# Fitting a nanobody to an NTF2 family protein

The target is a nuclear transport factor 2 (NTF2) family protein from Sphingobacteriales, and the sequence may cover just one domain of it. The site combines helices, strands and loops, with methionines and aromatics bordered by polar groups.

Target sequence: MKINNLIIITMAAALSACIKTDNRGAANTAAAKSMFEAFNRHDWKAMANHYADTASFLDPSFGPQYVKKTRAETAEKYTAMQQMFADIKDDIDAIHASGDVVVVEFTSSGTPQGGQKWHLPICSVLTFNKDGKIIKDATYYDNE

Starting nanobody, 112 residues: EVQLVESGGGLVQAGGSLRLSCVASGITNSLNPKAWYRQPPGNERDWVATIFMGFKLRADSVKGRFTVSRDNAKNTLYLQMNSLEPEDTATYYCWDGKSKIWGQGTLVTVSS

Modelled complex:
């Protein structure tokens, strides 16, 4: 096994790729922020358009495996969510980017009819394609 | 038309457990939000828990003690209530978020 040669080639290629794709990290971060702004305006069509036509989702509410969802299915979900929580809002707490991946830590909140506002810390790991669309969304939170 | 029927209420000692059931009939699906509310004697109806497409939320007063769940095959919503306190004494209602229909309620009395 040629570990030394592989390490040298990998380090040089990784550095070159990192330098050449630095604008993608910033663009992907801006796209993620724009998606959260659309979410907070309750513009579900604009929010869903940040995803590719079909994207893979991992979410405790869907079970333990990735499921494929279309833009329309995503918009429909949040249209229904808004009927339960008219003030639903996702506040970004931190955002981190590396290559094609953006990690967003945020606090989701909403007020049920006849109840107090709930707060839920969430972490979403978003993978972007070369067109700046999300193709994979792994979301983690306490769903007990 | 959606109909909701609660059951499982009763008298229980403080620290005990009960499991409430809400059977739904009529036009309903997994996209319809479902919730539990409760009305303590002499007080207004108060939100307890919501389930929406597997997403679960609970009032702070019942966190760690109450768990909401759904069996879609049986069209049944559950509320598992553990570590019950006298303050949990109330009539518990099931609610369908799409149709805005309430069940008739089931009484839970927690004695000290």
């Amino acid at each position: 096994m040629k570990i030394n040669n592989l390490i040298i080639i990998t380090m040089a290629a990784a550095l070159s790729a990192c330098i050449k794709t630095d604008n993608r990290g910033a663009a992907n971060t801006a796209a993620a922020k724009s998606m959260f702004e659309a979410f907070n305006r309750h513009d579900w069509k604009a929010m869903a358009n940040h995803y590719a036509d079909t994207a893979s989702f991992l979410d405790p509410s869907f079970g333990p495996q990735y499921v494929k969802k279309t833009r329309a299915e995503t918009a429909e979900k949040y249209t229904a969510m808004q009927q339960m929580f008219a003030d639903i809002k996702d506040d970004i707490d931190a955002i981190h980017a590396s290559g094609d991946v953006v990690v967003v830590e945020f606090t989701s909140s909403g007020t049920p009819q006849g109840g107090q506002k709930w707060h839920l810390p969430i972490c979403s790991v978003l993978t972007f394609n070369k067109d700046g669309k999300i193709i994979k969304d792994a979301t983690y939170y306490d769903n007990e | 038309e959606v109909q909701l029927v609660e059951s499982g209420g009763g008298l229980v000692q403080a620290g005990g457990s009960l499991r409430l059931s809400c059977v739904a009939s009529g036009i309903t699906n997994s996209l319809n939000p479902k919730a539990w509310y409760r009305q303590p004697p002499g007080n207004e109806r108060d939100w307890v828990a919501t389930i929406f497409m597997g997403f679960k939320l609970r009032a702070d007063s019942v966190k760690g003690r109450f768990t909401v769940s759904r069996d879609n095959a049986k069209n049944t919503l559950y509320l598992q209530m553990n570590s019950l306190e006298p303050e949990d004494t109330a009539t518990y209602y099931c609610w369908d978020g799409k149709s805005k229909i309430w069940g008739q309620g089931t009484l839970v009395t927690v004695s000290s």

Numbering runs sequentially along each chain, not by an antibody scheme. Every structure and effect described here comes from computational prediction rather than measurement.

At the start, the nanobody's CDR2 supplies most of the contacts, from target S61 across M81 and F85 to N143 and E144. CDR1 and CDR3 meet target M84, while framework Y37 and W47 engage the target's P112–G114 loop. Each variant is built on, and compared with, the best design so far, called the current lead.

## 1. G54→R

G54, in CDR2, makes a backbone hydrogen bond to target N143. Binding-wise, the G54→R variant is predicted to be improved, and it becomes the current lead.

Arginine keeps that bond, adds a backbone-to-backbone bond with target S61, and lies against S61 and G63. Elsewhere, binder M53 reaches target F62 and binder K100 bonds to target Q83, though K56 stops packing against N143. The gain probably comes from anchoring CDR2 to a second stretch of target.

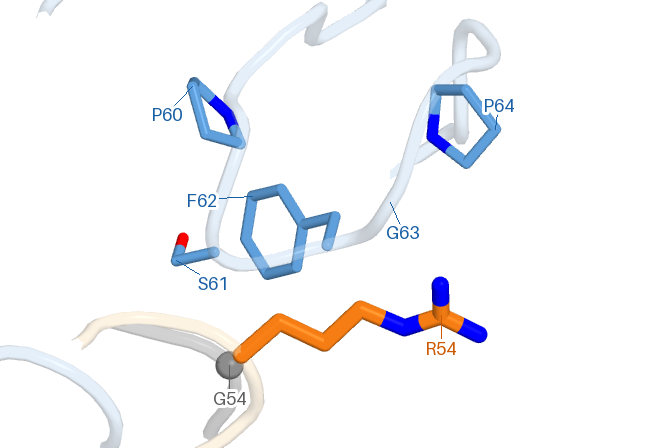
G54→R beside target P60–P64, with the old side chain gray, the new one orange and target residues blue. Each close-up shows one of several predicted models, with close polar atoms joined by dashes; some don't hold up in repeat predictions, and the text doesn't count them.

## 2. M53→E and R58→Y

In CDR2, M53 rests on target F62 and K77, and R58 forms a salt bridge with target E144. The computed verdict on the pair is a loss.

E53 retains only F62, and Y58 finds no stable partner. Losing the charge pair could explain this, as could putting a carboxylate against an aromatic ring.

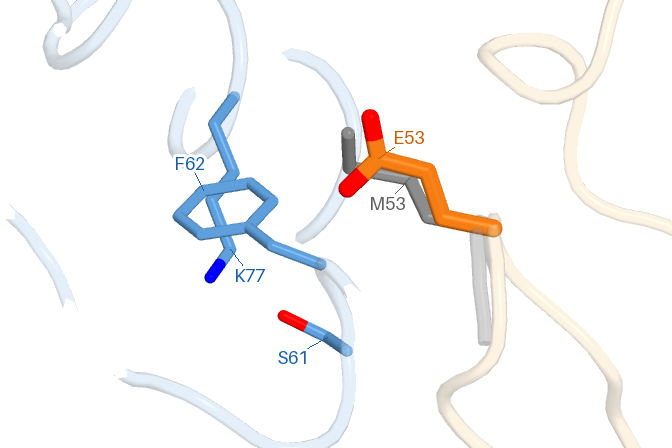
M53→E with target S61, F62 and K77.

## 3. W95→I

W95, in CDR3, leans on target M84. Against the target, W95→I is predicted to perform on par with the current lead, which stays.

Isoleucine makes no lasting contact, and binder T50 also slips off M84. The tryptophan's contact therefore seems to contribute little.

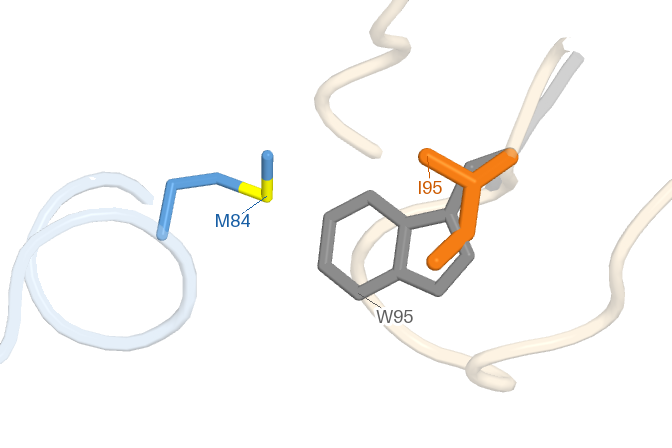
W95→I near target M84.

## 4. L31→Y and T50→F

L31, in CDR1, touches target E76, and T50, in CDR2, touches M84 and F85. Predicted affinity with both swaps is essentially unaltered, so neither is kept.

Y31 still meets E76, and F50 adds target M81, while binder M53 loses target K77. The extra aromatic bulk apparently fits but brings no net benefit.

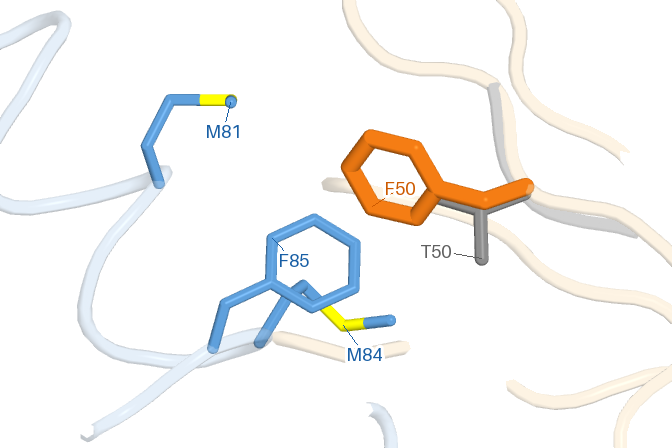
T50→F among target M81, M84 and F85.

## 5. R58→Y

This swap now comes alone, replacing the arginine that pairs with target E144. Modelled binding is impaired.

Tyrosine again holds no steady contact, and a neutral ring cannot replace the salt bridge. This swap could account for variant 2's loss, leaving the effect of M53→E unresolved.

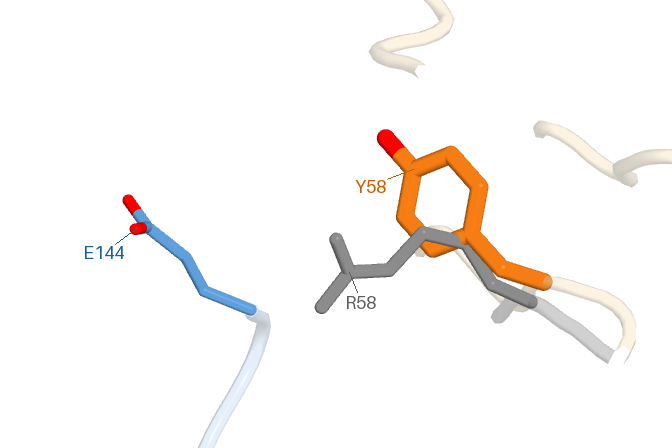
R58→Y beside target E144.

## 6. F55→Y

F55, in CDR2, nestles among target S61, M81, L120 and Y141. The predicted verdict is a large loss.

Tyrosine touches the same residues, so the contacts alone do not explain it. Most likely this largely hydrophobic pocket lacks room for the hydroxyl, or strips it of water without offering a good hydrogen bond.

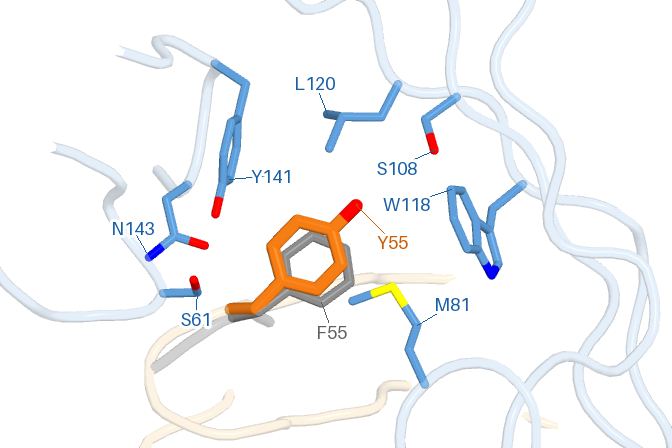
F55→Y surrounded by target S61, M81, S108, W118, L120, Y141 and N143.

## 7. K100→N

K100, in CDR3, hydrogen-bonds to the backbone of target Q83. The K100→N variant is expected to bind about as well as the current lead, and is not carried forward.

The shorter asparagine loses the bond, and binder F52 gains target M84 as W95 lets go of it. The lysine's bond looks dispensable, perhaps because water serves just as well.

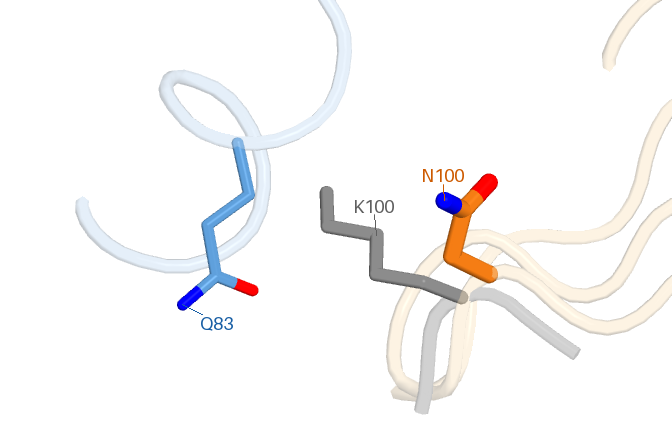
K100→N near target Q83.

## 8. F52→Q

F52, in CDR2, lies along the target helix at K77, A80 and M81. Predicted affinity for F52→Q is improved, making this the current lead.

Glutamine keeps M81 and hydrogen-bonds to the backbone of K77. CDR1 also gains contacts: L31 with target K77, P33 with A80, and A35 with M84. A slimmer, polar side chain plausibly lets the nanobody settle closer to the helix.

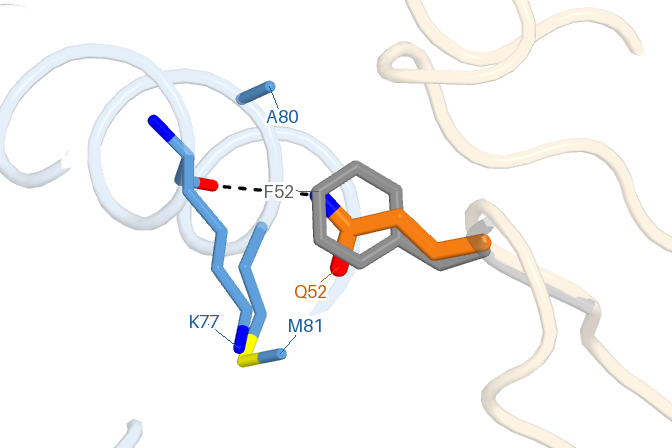
F52→Q against target K77, A80 and M81.

## 9. P33→R and G97→W

P33, in CDR1, sits on target A80 and M84, while G97, in CDR3, only grazes Q83. Binding-wise, this variant is predicted to be severely impaired.

Both new residues hydrogen-bond to target Q83 and touch M84, and R33 retains A80. However, binder L31 loses target E76 and K77, and A35 loses M84. The added bulk may lever CDR1 off the helix, though neither swap can be singled out.

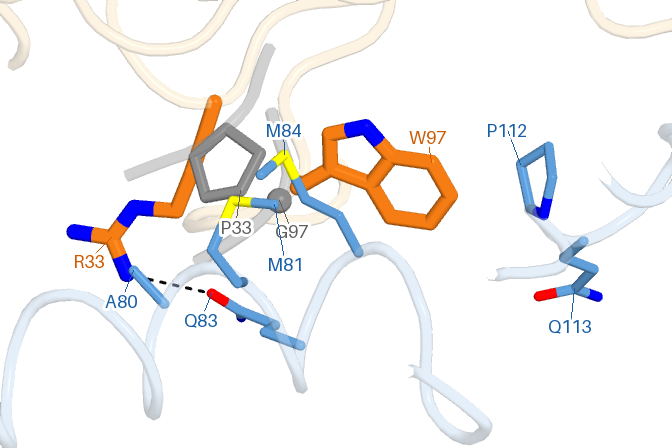
P33→R and G97→W with target A80, M81, Q83, M84, P112 and Q113.

## 10. L57→I and G97→A

L57, in CDR2, packs against target F85 and W118, and G97 just brushes Q83. The computed verdict is a gain, and both swaps enter the current lead.

I57 keeps the same aromatic partners, and A97 settles onto target Q83 and M84. Binder W47 picks up target W118, and K98 reaches Q83. A methyl may fill a small gap at 97, and isoleucine may steady the CDR2 backbone, but the credit belongs to the pair.

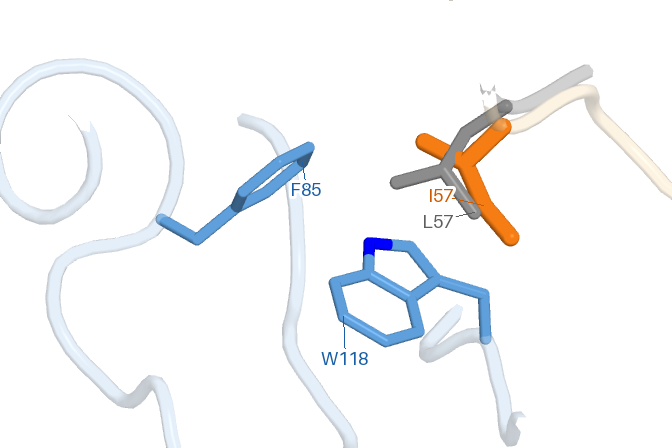
L57→I against target F85 and W118.

## 11. L31→F and F55→Y

L31 contacts target E76 and K77, and F55 occupies the pocket of S61, M81, L120 and Y141. This variant is predicted to perform worse than the current lead.

Both replacements keep their partners, so the contacts offer no explanation. Given variant 6, the hydroxyl at 55 is the likelier cause.

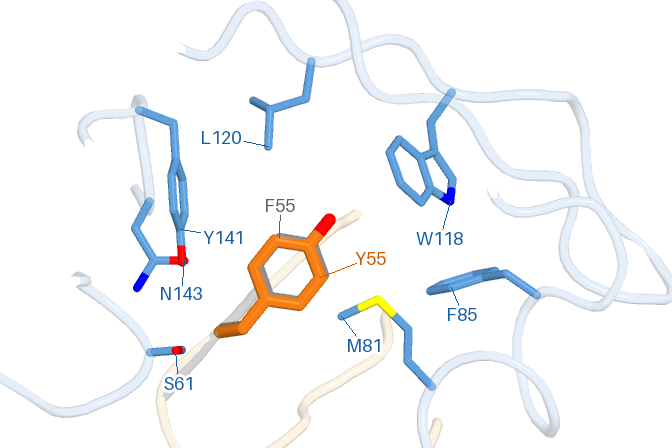
F55→Y amid target S61, M81, F85, W118, L120, Y141 and N143.

## 12. T50→L and F55→N

T50 rests on target M84 and F85, and F55 fills its pocket beside M81 and L120. Predicted affinity is badly compromised.

The variant cannot be placed reliably on the target, so its contacts are unknown. A small, polar asparagine would presumably leave the pocket underfilled, although L50 may also contribute.

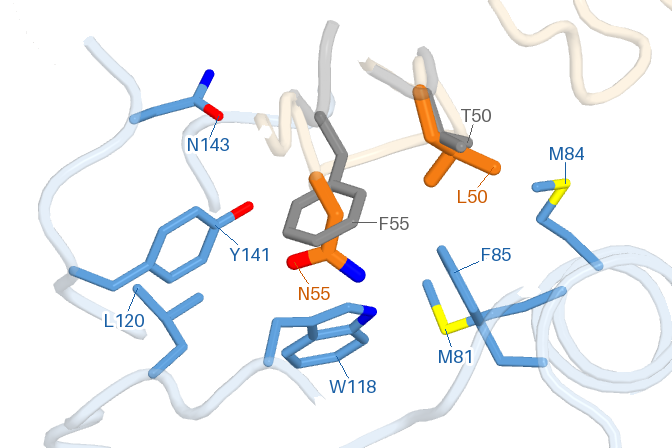
F55→N and T50→L, laid onto the current lead's pose, with target M81, M84, F85, W118, L120, Y141 and N143.

## 13. T50→S and I57→F

Both old residues touch target F85, with T50 also on M84 and I57 on W118. Modelled binding is impaired.

Serine loses F85. F57 keeps both aromatic partners, but binder W47 comes off target W118, while Y37 gains packing on Q113. Either the missing methyl at 50 or crowding by the ring at 57 could be responsible.

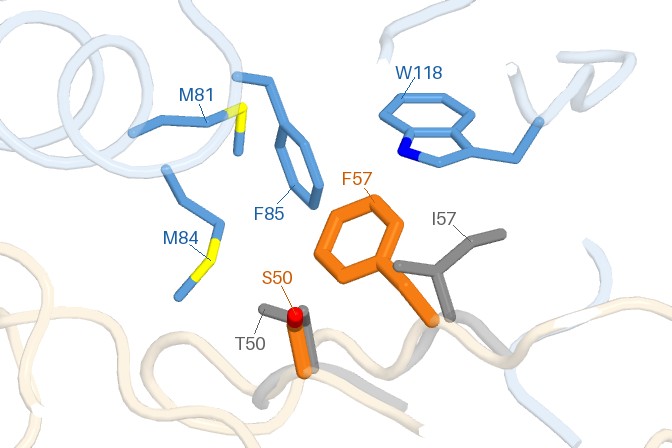
I57→F and T50→S with target M81, M84, F85 and W118.

## 14. A35→E and R58→T

A35, in CDR1, touches target M84, and R58 here hydrogen-bonds to the backbone of E144. The predicted verdict is a large loss.

No trustworthy binding pose emerges. Glutamate would probably bury a charge beside the methionine, and threonine may be too short to reach E144, but the two effects cannot be separated.

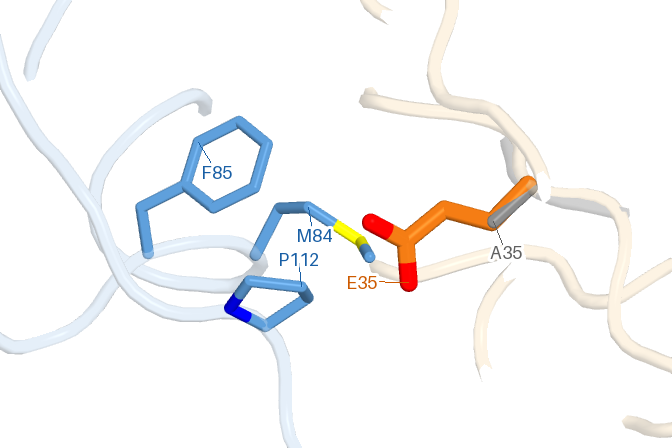
A35→E, laid onto the current lead's pose, near target M84, F85 and P112.

## 15. L31→V and R54→K

L31 lies on target E76 and K77. R54 packs against S61 and G63 and makes backbone bonds to S61 and N143. The variant is predicted to perform on par with the current lead, which is retained.

Valine keeps both partners, and lysine preserves arginine's contacts while adding target F62. Binder K98 loses target Q83. Since the bonds at 54 use the main chain, either long, basic side chain apparently serves.

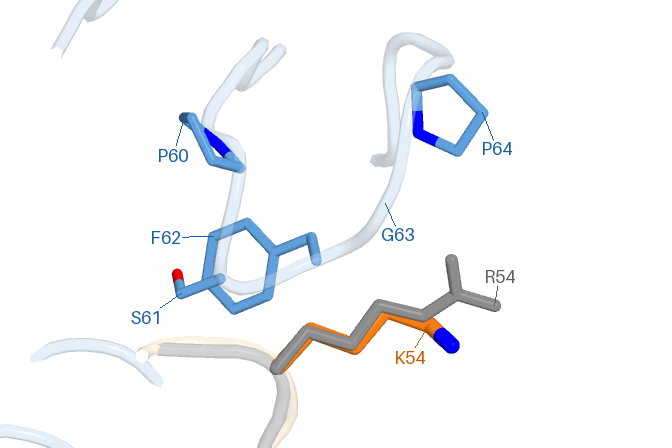
R54→K beside target P60–P64.

## The resulting design

The best design is variant 10, carrying F52→Q, G54→R, L57→I and G97→A. It is predicted to bind far better than the starting nanobody, with a confidently modelled interface.

Final sequence: EVQLVESGGGLVQAGGSLRLSCVASGITNSLNPKAWYRQPPGNERDWVATIQMRFKIRADSVKGRFTVSRDNAKNTLYLQMNSLEPEDTATYYCWDAKSKIWGQGTLVTVSS

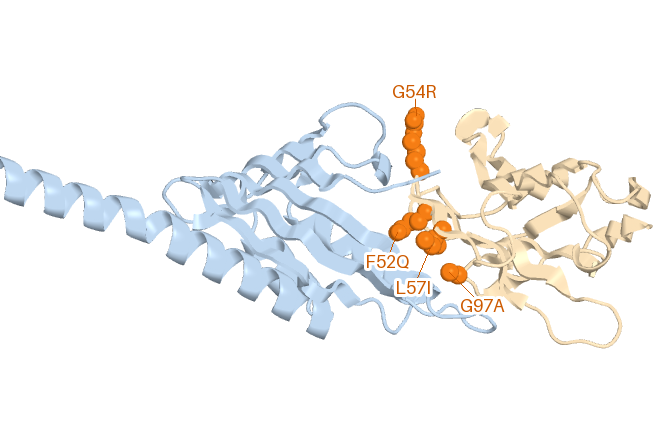
The final complex, with the target pale blue, the nanobody pale orange and the side chains changed from the start as orange spheres.

## What this target wants

The predictions favor an interface carried by CDR2. They call for phenylalanine at binder position 55, in the pocket of target S61, M81, L120 and Y141, where even an added hydroxyl is costly. Around it, they favor glutamine at 52 to bond to the K77 backbone, arginine or lysine at 54 against S61 and G63, and arginine at 58 for E144.

Against the target's M84, F85 and W118 surface, the preferred set is compact: P33, A35, T50, I57 and A97, though these positions were only tested in pairs. Binder positions 31, 95 and 100 appear tolerant. The predictions argue against polar groups at 55, losing the arginine at 58 and, less certainly, placing a charge at 35 or bulk at both 33 and 97.